A binder for this site on a GIY-YIG domain-containing protein from a Dehalococcoidia bacterium faces two kinds of chemistry at close quarters. The strands present a tryptophan and small aliphatic side chains, while several aspartates and other polar residues lie beside them, costly to strip of water unless they find a partner.

Target sequence: MAKLRDTWLYELKDSNRIVYLGISNDPDDRVIQHRNAGKRFTHANVKSVALTRESAERREKEEIQRYQRQHGGRSPKYNRAKTY

Starting nanobody (VHH): QVQLVETGGGSVQAGDSLTLSCAASERISSIKALGWYRQVPGKEREPVAALFGSGLLKNYADSVEGRFTISRDNAKNTMYLRMSSLKPEDTAVYYCAAYVRLRSGSDLIYWGQGTQVTVSS

Co-folded model of the target and the binder:
Amino acid sequence: MAKLRDTWLYELKDSNRIVYLGISNDPDDRVIQHRNAGKRFTHANVKSVALTRESAERREKEEIQRYQRQHGGRSPKYNRAKTY
Amino acid sequence: QVQLVETGGGSVQAGDSLTLSCAASERISSIKALGWYRQVPGKEREPVAALFGSGLLKNYADSVEGRFTISRDNAKNTMYLRMSSLKPEDTAVYYCAAYVRLRSGSDLIYWGQGTQVTVSS
């Protein structure tokens, strides 16, 4: 392996609903950070093997776009930007 | 440096159970993830299961979900893969892996030497 693979795709779920899609080199710690920030979810899943950062970024975009296609263009609850 | 030693491989019949062990040479606060991979001749090495540092997050390949269980003994720096309802398709060399952050800030992956699992029909 020439490039370091240290980044994972993960999701936060509230029951069966995906509420966040993201990438991290430490998903365990990142889930704790989301909890401490007050985000509500019942559990998390890691959705990929270890990827290079570049591959994980592409995969994250693809999975958010897939979600949007299935949900009328909306992003998962906690992936939504605020614009004011 | 982390050294990983796999044990528990062998030959079994379809439907049997087998438990693999992966002992790490030291307790490591810098481990981000531990995992099992397998490789069949002529195919890419594929992920089987992963366990993240706290033990709260796990990941399984679809082909083994419900049949395999990854776990860890916190006191012994040992990770396990309990494999039940084994199928001939599970025949492979199984590798344990550790994703580690070094003192330098660099990340590395360490691999064990591999242990053969053979499942006969």

All structures and binding outcomes here are computed predictions, and none is measured in an experiment. Residues are numbered sequentially along each chain, not by an antibody scheme.

The starting design is the first lead. Its Ala33 (CDR1), Phe52 (CDR2) and Tyr99 (CDR3) gather around target Trp8, while its Ser54 hydrogen-bonds to target Asp28 and its Asn59 to the backbone of target Val46.

Round 1 combines K32Y, F52V and Y99V, and the prediction places the variant below the current lead. In the lead, binder Lys32 rests against target Asp26, Phe52 against target Trp8, Pro27 and Val46, and Tyr99 against target Trp8 and Ala50. The variant has no reliable bound arrangement, and the loss cannot be assigned to any one replacement.

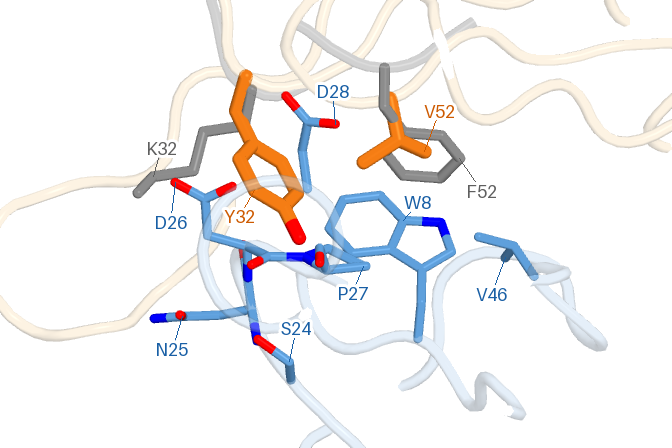
F52V and K32Y laid onto the earlier pose, with old side chains gray, new ones orange, and target residues including Trp8, Asp26, Pro27 and Val46 blue. Each close-up shows one of several predicted models, with close polar atoms joined by dashes; the text counts only contacts that most of the models share.

In round 2, Y99V alone sharply reduces predicted affinity. The binder's tyrosine reaches target Trp8 and Ala50, but with valine the complex cannot be placed with confidence. A short, branched side chain probably cannot span the distance that the ring covers.

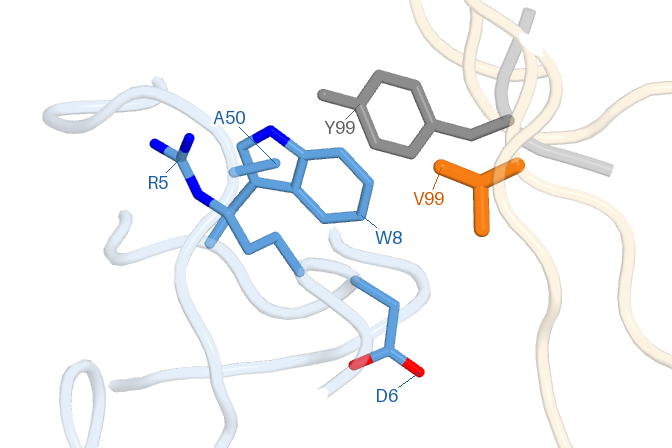
Y99V beside target Arg5, Asp6, Trp8 and Ala50.

Round 3 tries F52H, which the modelling suggests loosens binding greatly. Binder Phe52 sits against target Trp8, Pro27 and Val46, and the histidine variant has no dependable pose. Histidine is still aromatic, but its smaller, more polar ring is plausibly a poor match for these nonpolar neighbours.

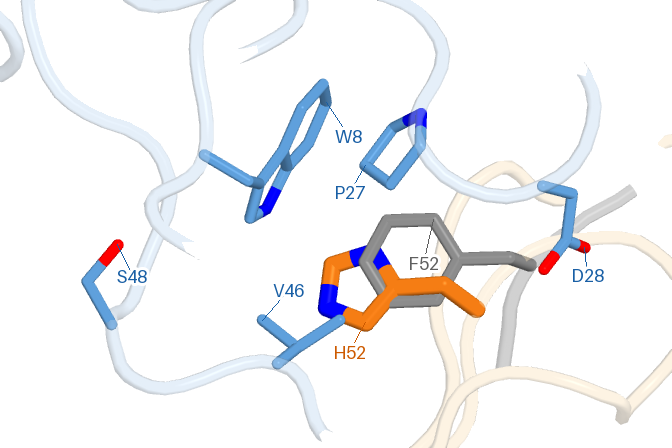
F52H among target Trp8, Pro27, Asp28, Val46 and Ser48.

With S54V, N59D and Y99N in round 4, predicted binding goes down steeply. Valine lacks the hydroxyl that binder Ser54 offers target Asp28, aspartate puts a charge where Asn59 meets target Val46, and asparagine removes a ring from beside target Trp8. Any of these could matter, and the new geometry is too uncertain to separate them.

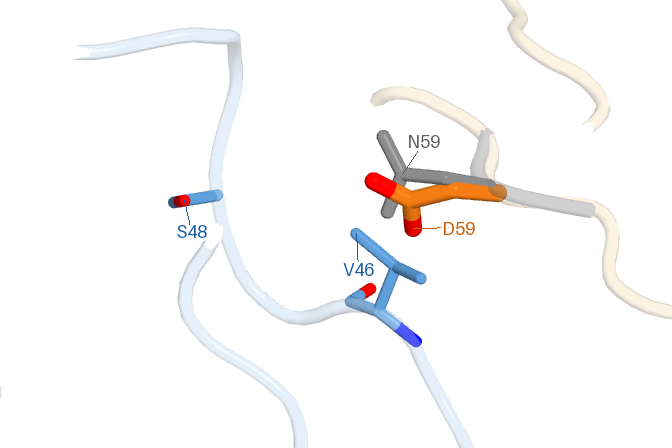
N59D laid onto the earlier pose, near target Val46 and Ser48.

In round 5, the D107Y variant's engagement with the target is expected to fade. Binder Asp107, in CDR3, touches target Leu4 and lies near the like charge of target Asp6. Tyrosine removes that apparent repulsion, yet yields no trustworthy pose. Its bulk may cost more than neutrality gains.

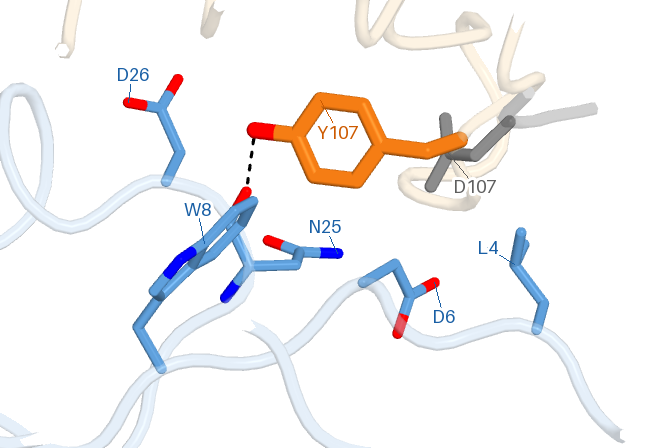
D107Y with target Leu4, Asp6, Trp8, Asn25 and Asp26.

Round 6 makes A33V, and the calculation puts it far above the current lead. Binder residue 33 contacts target Trp8 both before and after, so valine's extra methyl groups probably fill space against the indole. Binder Arg101 also gains a hydrogen bond to target Asn25, which may contribute. A33V is carried forward.

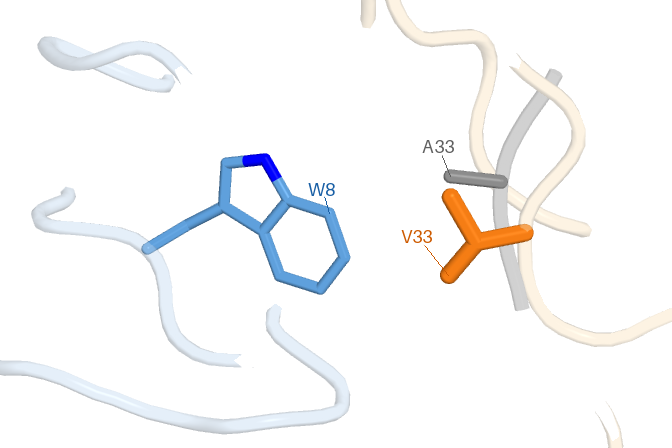
A33V next to target Trp8.

The N59I replacement of round 7 lowers predicted affinity. In the current lead, binder Asn59 hydrogen-bonds to the target backbone at Val46, Ser48 and Val49. Isoleucine lies along target Val46 through Val49, but its side chain cannot form such bonds. Covering polar backbone with hydrocarbon may be the poorer trade.

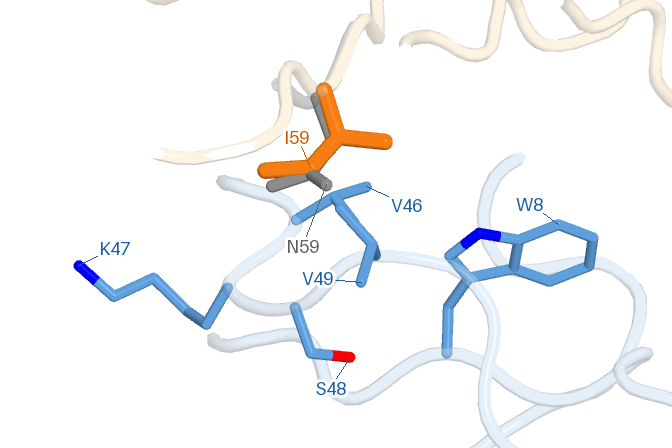
N59I alongside target Trp8, Val46, Lys47, Ser48 and Val49.

For round 8, modelling suggests that F52W makes binding much looser. The phenyl ring of binder Phe52 meets target Trp8, Pro27 and Val46, whereas the tryptophan variant settles into no convincing arrangement. The larger ring may not suit the shape of that patch.

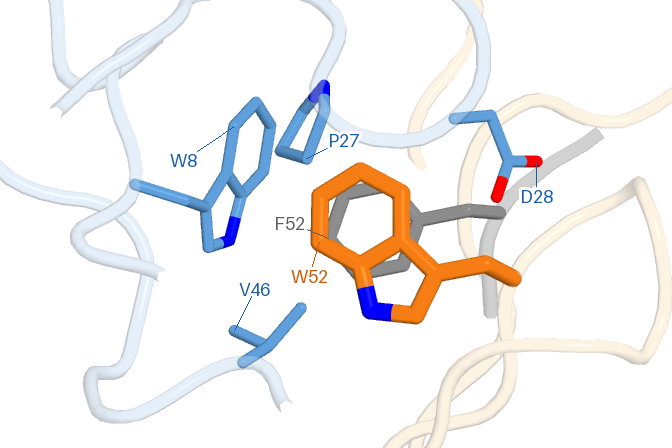
F52W with target Trp8, Pro27, Asp28 and Val46.

When I109D is applied in round 9, computed binding drops a long way. Binder Ile109, in CDR3, makes an aliphatic contact with target Leu4. The variant's placement is unresolved, but a likely cost is putting a strongly hydrated carboxylate beside a leucine that can offer it no hydrogen bond from its side chain.

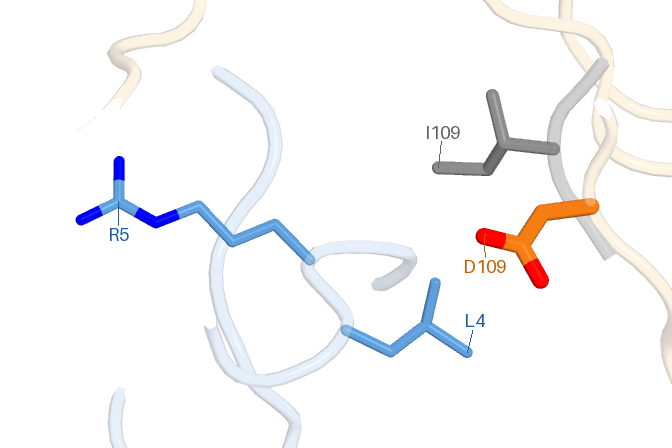
I109D near target Leu4 and Arg5.

Round 10 brings F52L, and engagement is predicted to weaken greatly. No credible pose shows whether leucine keeps the contacts of binder Phe52 with target Trp8, Pro27 and Val46. Since leucine is also nonpolar, hydrophobicity alone seems insufficient, and the flat shape of the ring probably matters.

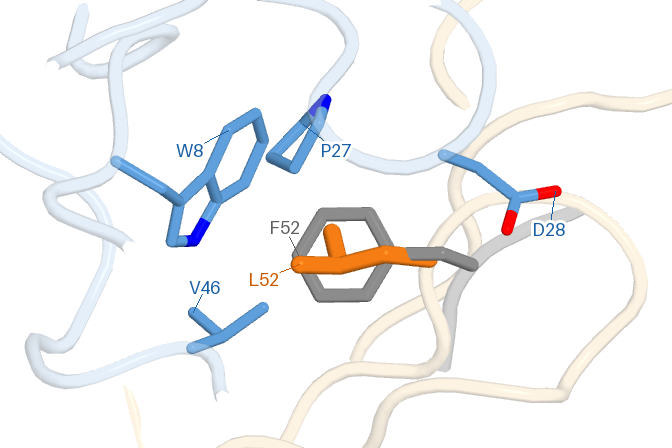
F52L laid onto the earlier pose, with target Trp8, Pro27, Asp28 and Val46.

In round 11, Y99W is computed to rank far below the current lead. There, binder Tyr99 lies against target Asp6 and Trp8 and hydrogen-bonds to the backbone of target Arg5. Tryptophan keeps the packing but loses the bond, and binder Asp107 no longer rests on target Asp6. This suggests that the position of tyrosine's hydroxyl counts along with its ring.

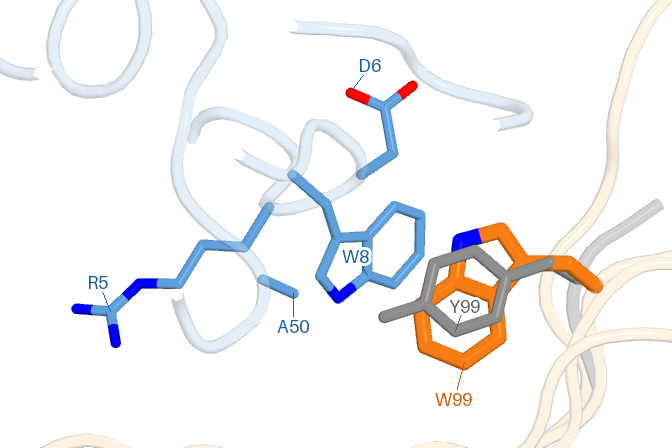
Y99W with target Arg5, Asp6, Trp8 and Ala50.

The Y99Q replacement in round 12 strongly reduces predicted affinity. Glutamine only grazes target Trp8, losing tyrosine's contact with target Asp6 and its bond to target Arg5. Binder Arg101 gains a salt bridge to target Asp26, apparently too little to compensate. A flexible amide seems unable to stand in for a polar group held on a ring.

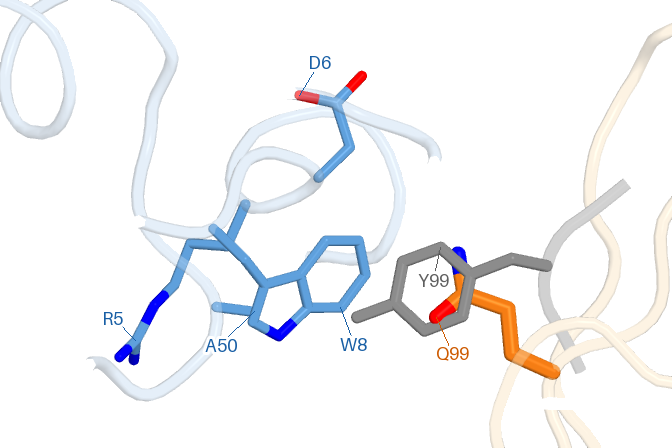
Y99Q beside target Arg5, Asp6, Trp8 and Ala50.

Round 13 combines G53R, L57Y and I109P, and the modelled complex suggests tighter binding. In CDR2, binder Gly53 only brushes target Asp28, whereas Arg53 hydrogen-bonds to it through the binder's backbone, with no salt bridge seen. Binder Tyr57 keeps leucine's contacts with target Asp28, Ala44 and Val46 but not Pro27, and Pro109 still meets target Leu4. Binder Asn59 loses its hydrogen bonds to the target backbone, so these appear dispensable in this setting. No single replacement can take the credit, and all three pass into the current lead.

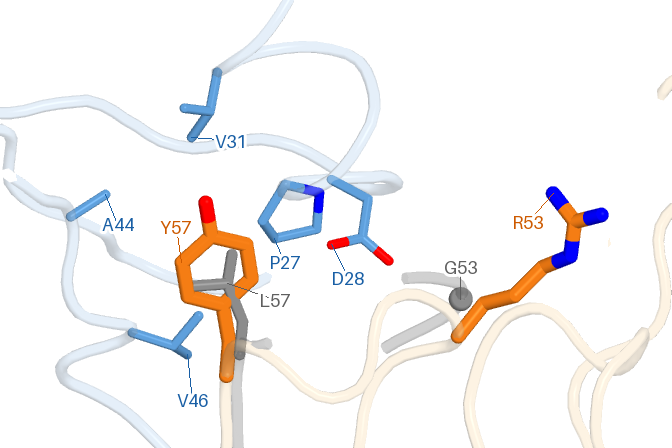
L57Y and G53R with target Pro27, Asp28, Val31, Ala44 and Val46.

With P109I in round 14, predicted binding goes up. Either binder residue touches target Leu4, but isoleucine may fit it better or free the loop from proline's constraint. Binder Asp107 also returns to contact with target Asp6, despite their like charges. The reversion is kept, and it implies that the previous gain comes from G53R, L57Y or both.

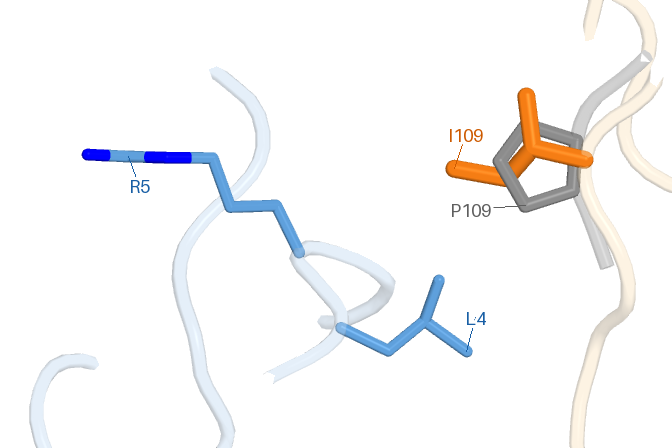
P109I near target Leu4 and Arg5.

In round 15, the D107T variant's engagement is expected to remain about steady. Threonine keeps the binder's contact with target Asp6 and exchanges the like-charge pairing for a hydrogen bond. That looks favorable, and the contacts do not explain the lack of gain. The current lead retains Asp107.

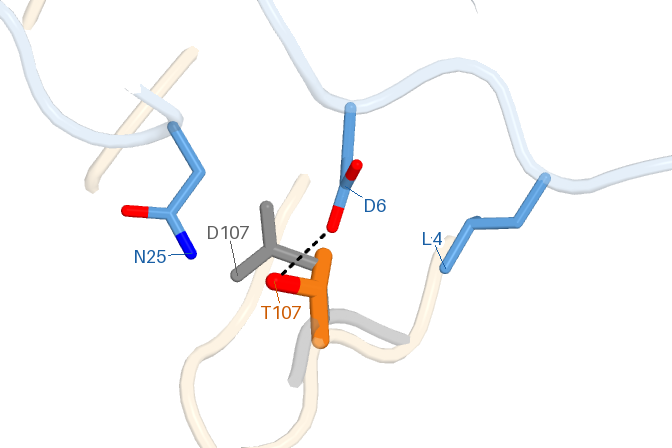
D107T with target Leu4, Asp6 and Asn25.

Round 16 makes Y99D, R101K and I109V, and the prediction places them far below the current lead. In the lead, binder Tyr99 engages target Arg5, Asp6 and Trp8, Arg101 forms a salt bridge with target Asp26, and Ile109 touches target Leu4. The variant cannot be positioned reliably. Trading the ring for a carboxylate near target Asp6 is a plausible cause, though the two conservative replacements are not tested separately.

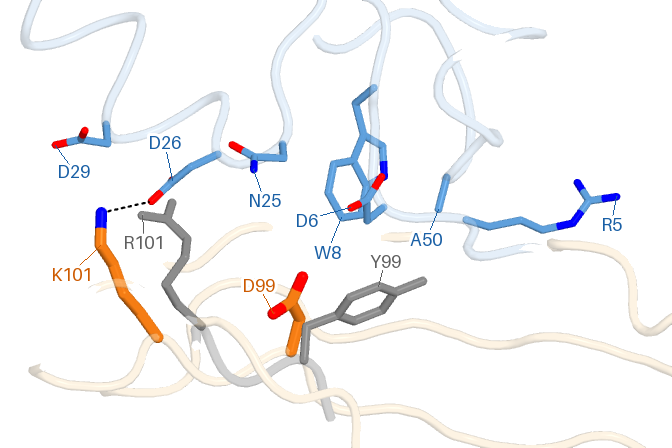
Y99D and R101K with target residues including Arg5, Asp6, Trp8 and Asp26.

Round 17 applies F52W to the current lead, where it reduces predicted affinity. This time the contacts are interpretable: binder Trp52 retains target Trp8, Pro27 and Val46 and adds Asp28, while binder Asn59 gains a hydrogen bond to the backbone of target Ser48. These additions do not account for the loss, although crowding by the larger ring remains possible.

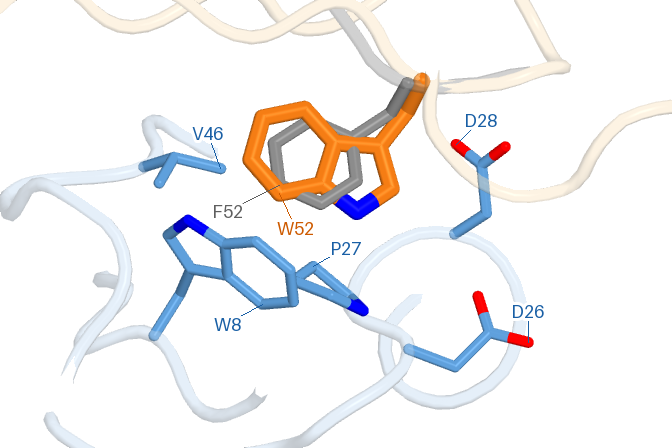
F52W among target Trp8, Asp26, Pro27, Asp28 and Val46.

For round 18, the modelled complex suggests that D107L loosens binding greatly. Binder Asp107 lies against target Asp6, but Leu107 turns up at target Asp28 and Val31, with a backbone-to-backbone hydrogen bond to target Ala44. Binder Lys32 loses its hold on target Asn25 and Asp26. The leucine's contacts thus seem to belong to a different, poorer binding arrangement.

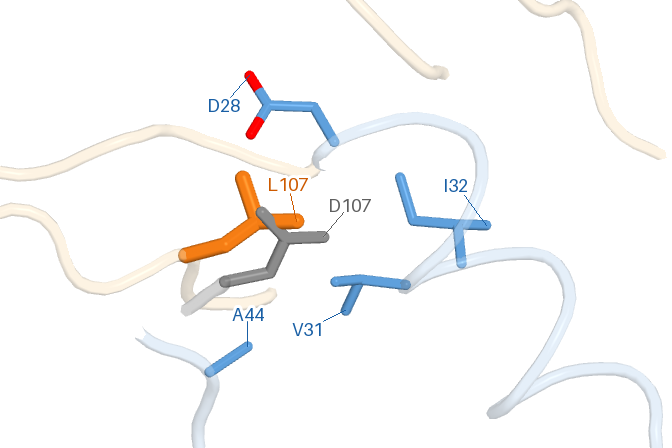
D107L with the old binder laid onto the new pose, near target Asp28, Val31, Ile32 and Ala44.

The best design overall is the lead from round 14, carrying A33V, G53R and L57Y. It is predicted to bind far better than the start, and its interface is modelled with confidence.

Final sequence: QVQLVETGGGSVQAGDSLTLSCAASERISSIKVLGWYRQVPGKEREPVAALFRSGLYKNYADSVEGRFTISRDNAKNTMYLRMSSLKPEDTAVYYCAAYVRLRSGSDLIYWGQGTQVTVSS

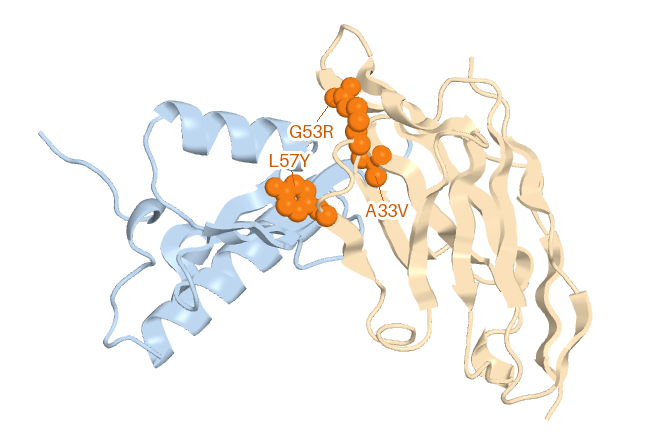
The whole final complex, with the target pale blue, the binder pale orange, and the side chains changed by A33V, G53R and L57Y as orange spheres.

The predictions favor a closely fitted cluster around target Trp8. On the binder, this means valine over alanine at 33, phenylalanine at 52 to reach target Pro27 and Val46 as well, and tyrosine at 99 to pair ring packing with a hydrogen bond to the backbone of target Arg5. Every alternative tried at 52 and 99, whether smaller, larger or more polar, lowers predicted binding.

Around that cluster, they favor binder Ile109 against target Leu4, the polar Asn59 beside target Val46 and Ser48, and Arg53 with Tyr57 near target Asp28, a pair whose separate contributions are unknown. The modelled interface also has binder Ser54 hydrogen-bonded to target Asp28, and binder Lys32 and Arg101 at target Asp26, though none of these three is changed alone. Binder position 107 appears to suit a small polar side chain, either aspartate or threonine, and removing its charge brings no predicted benefit. The replacements to avoid on this evidence include tyrosine or leucine at 107, isoleucine at 59, and aspartate or proline at 109.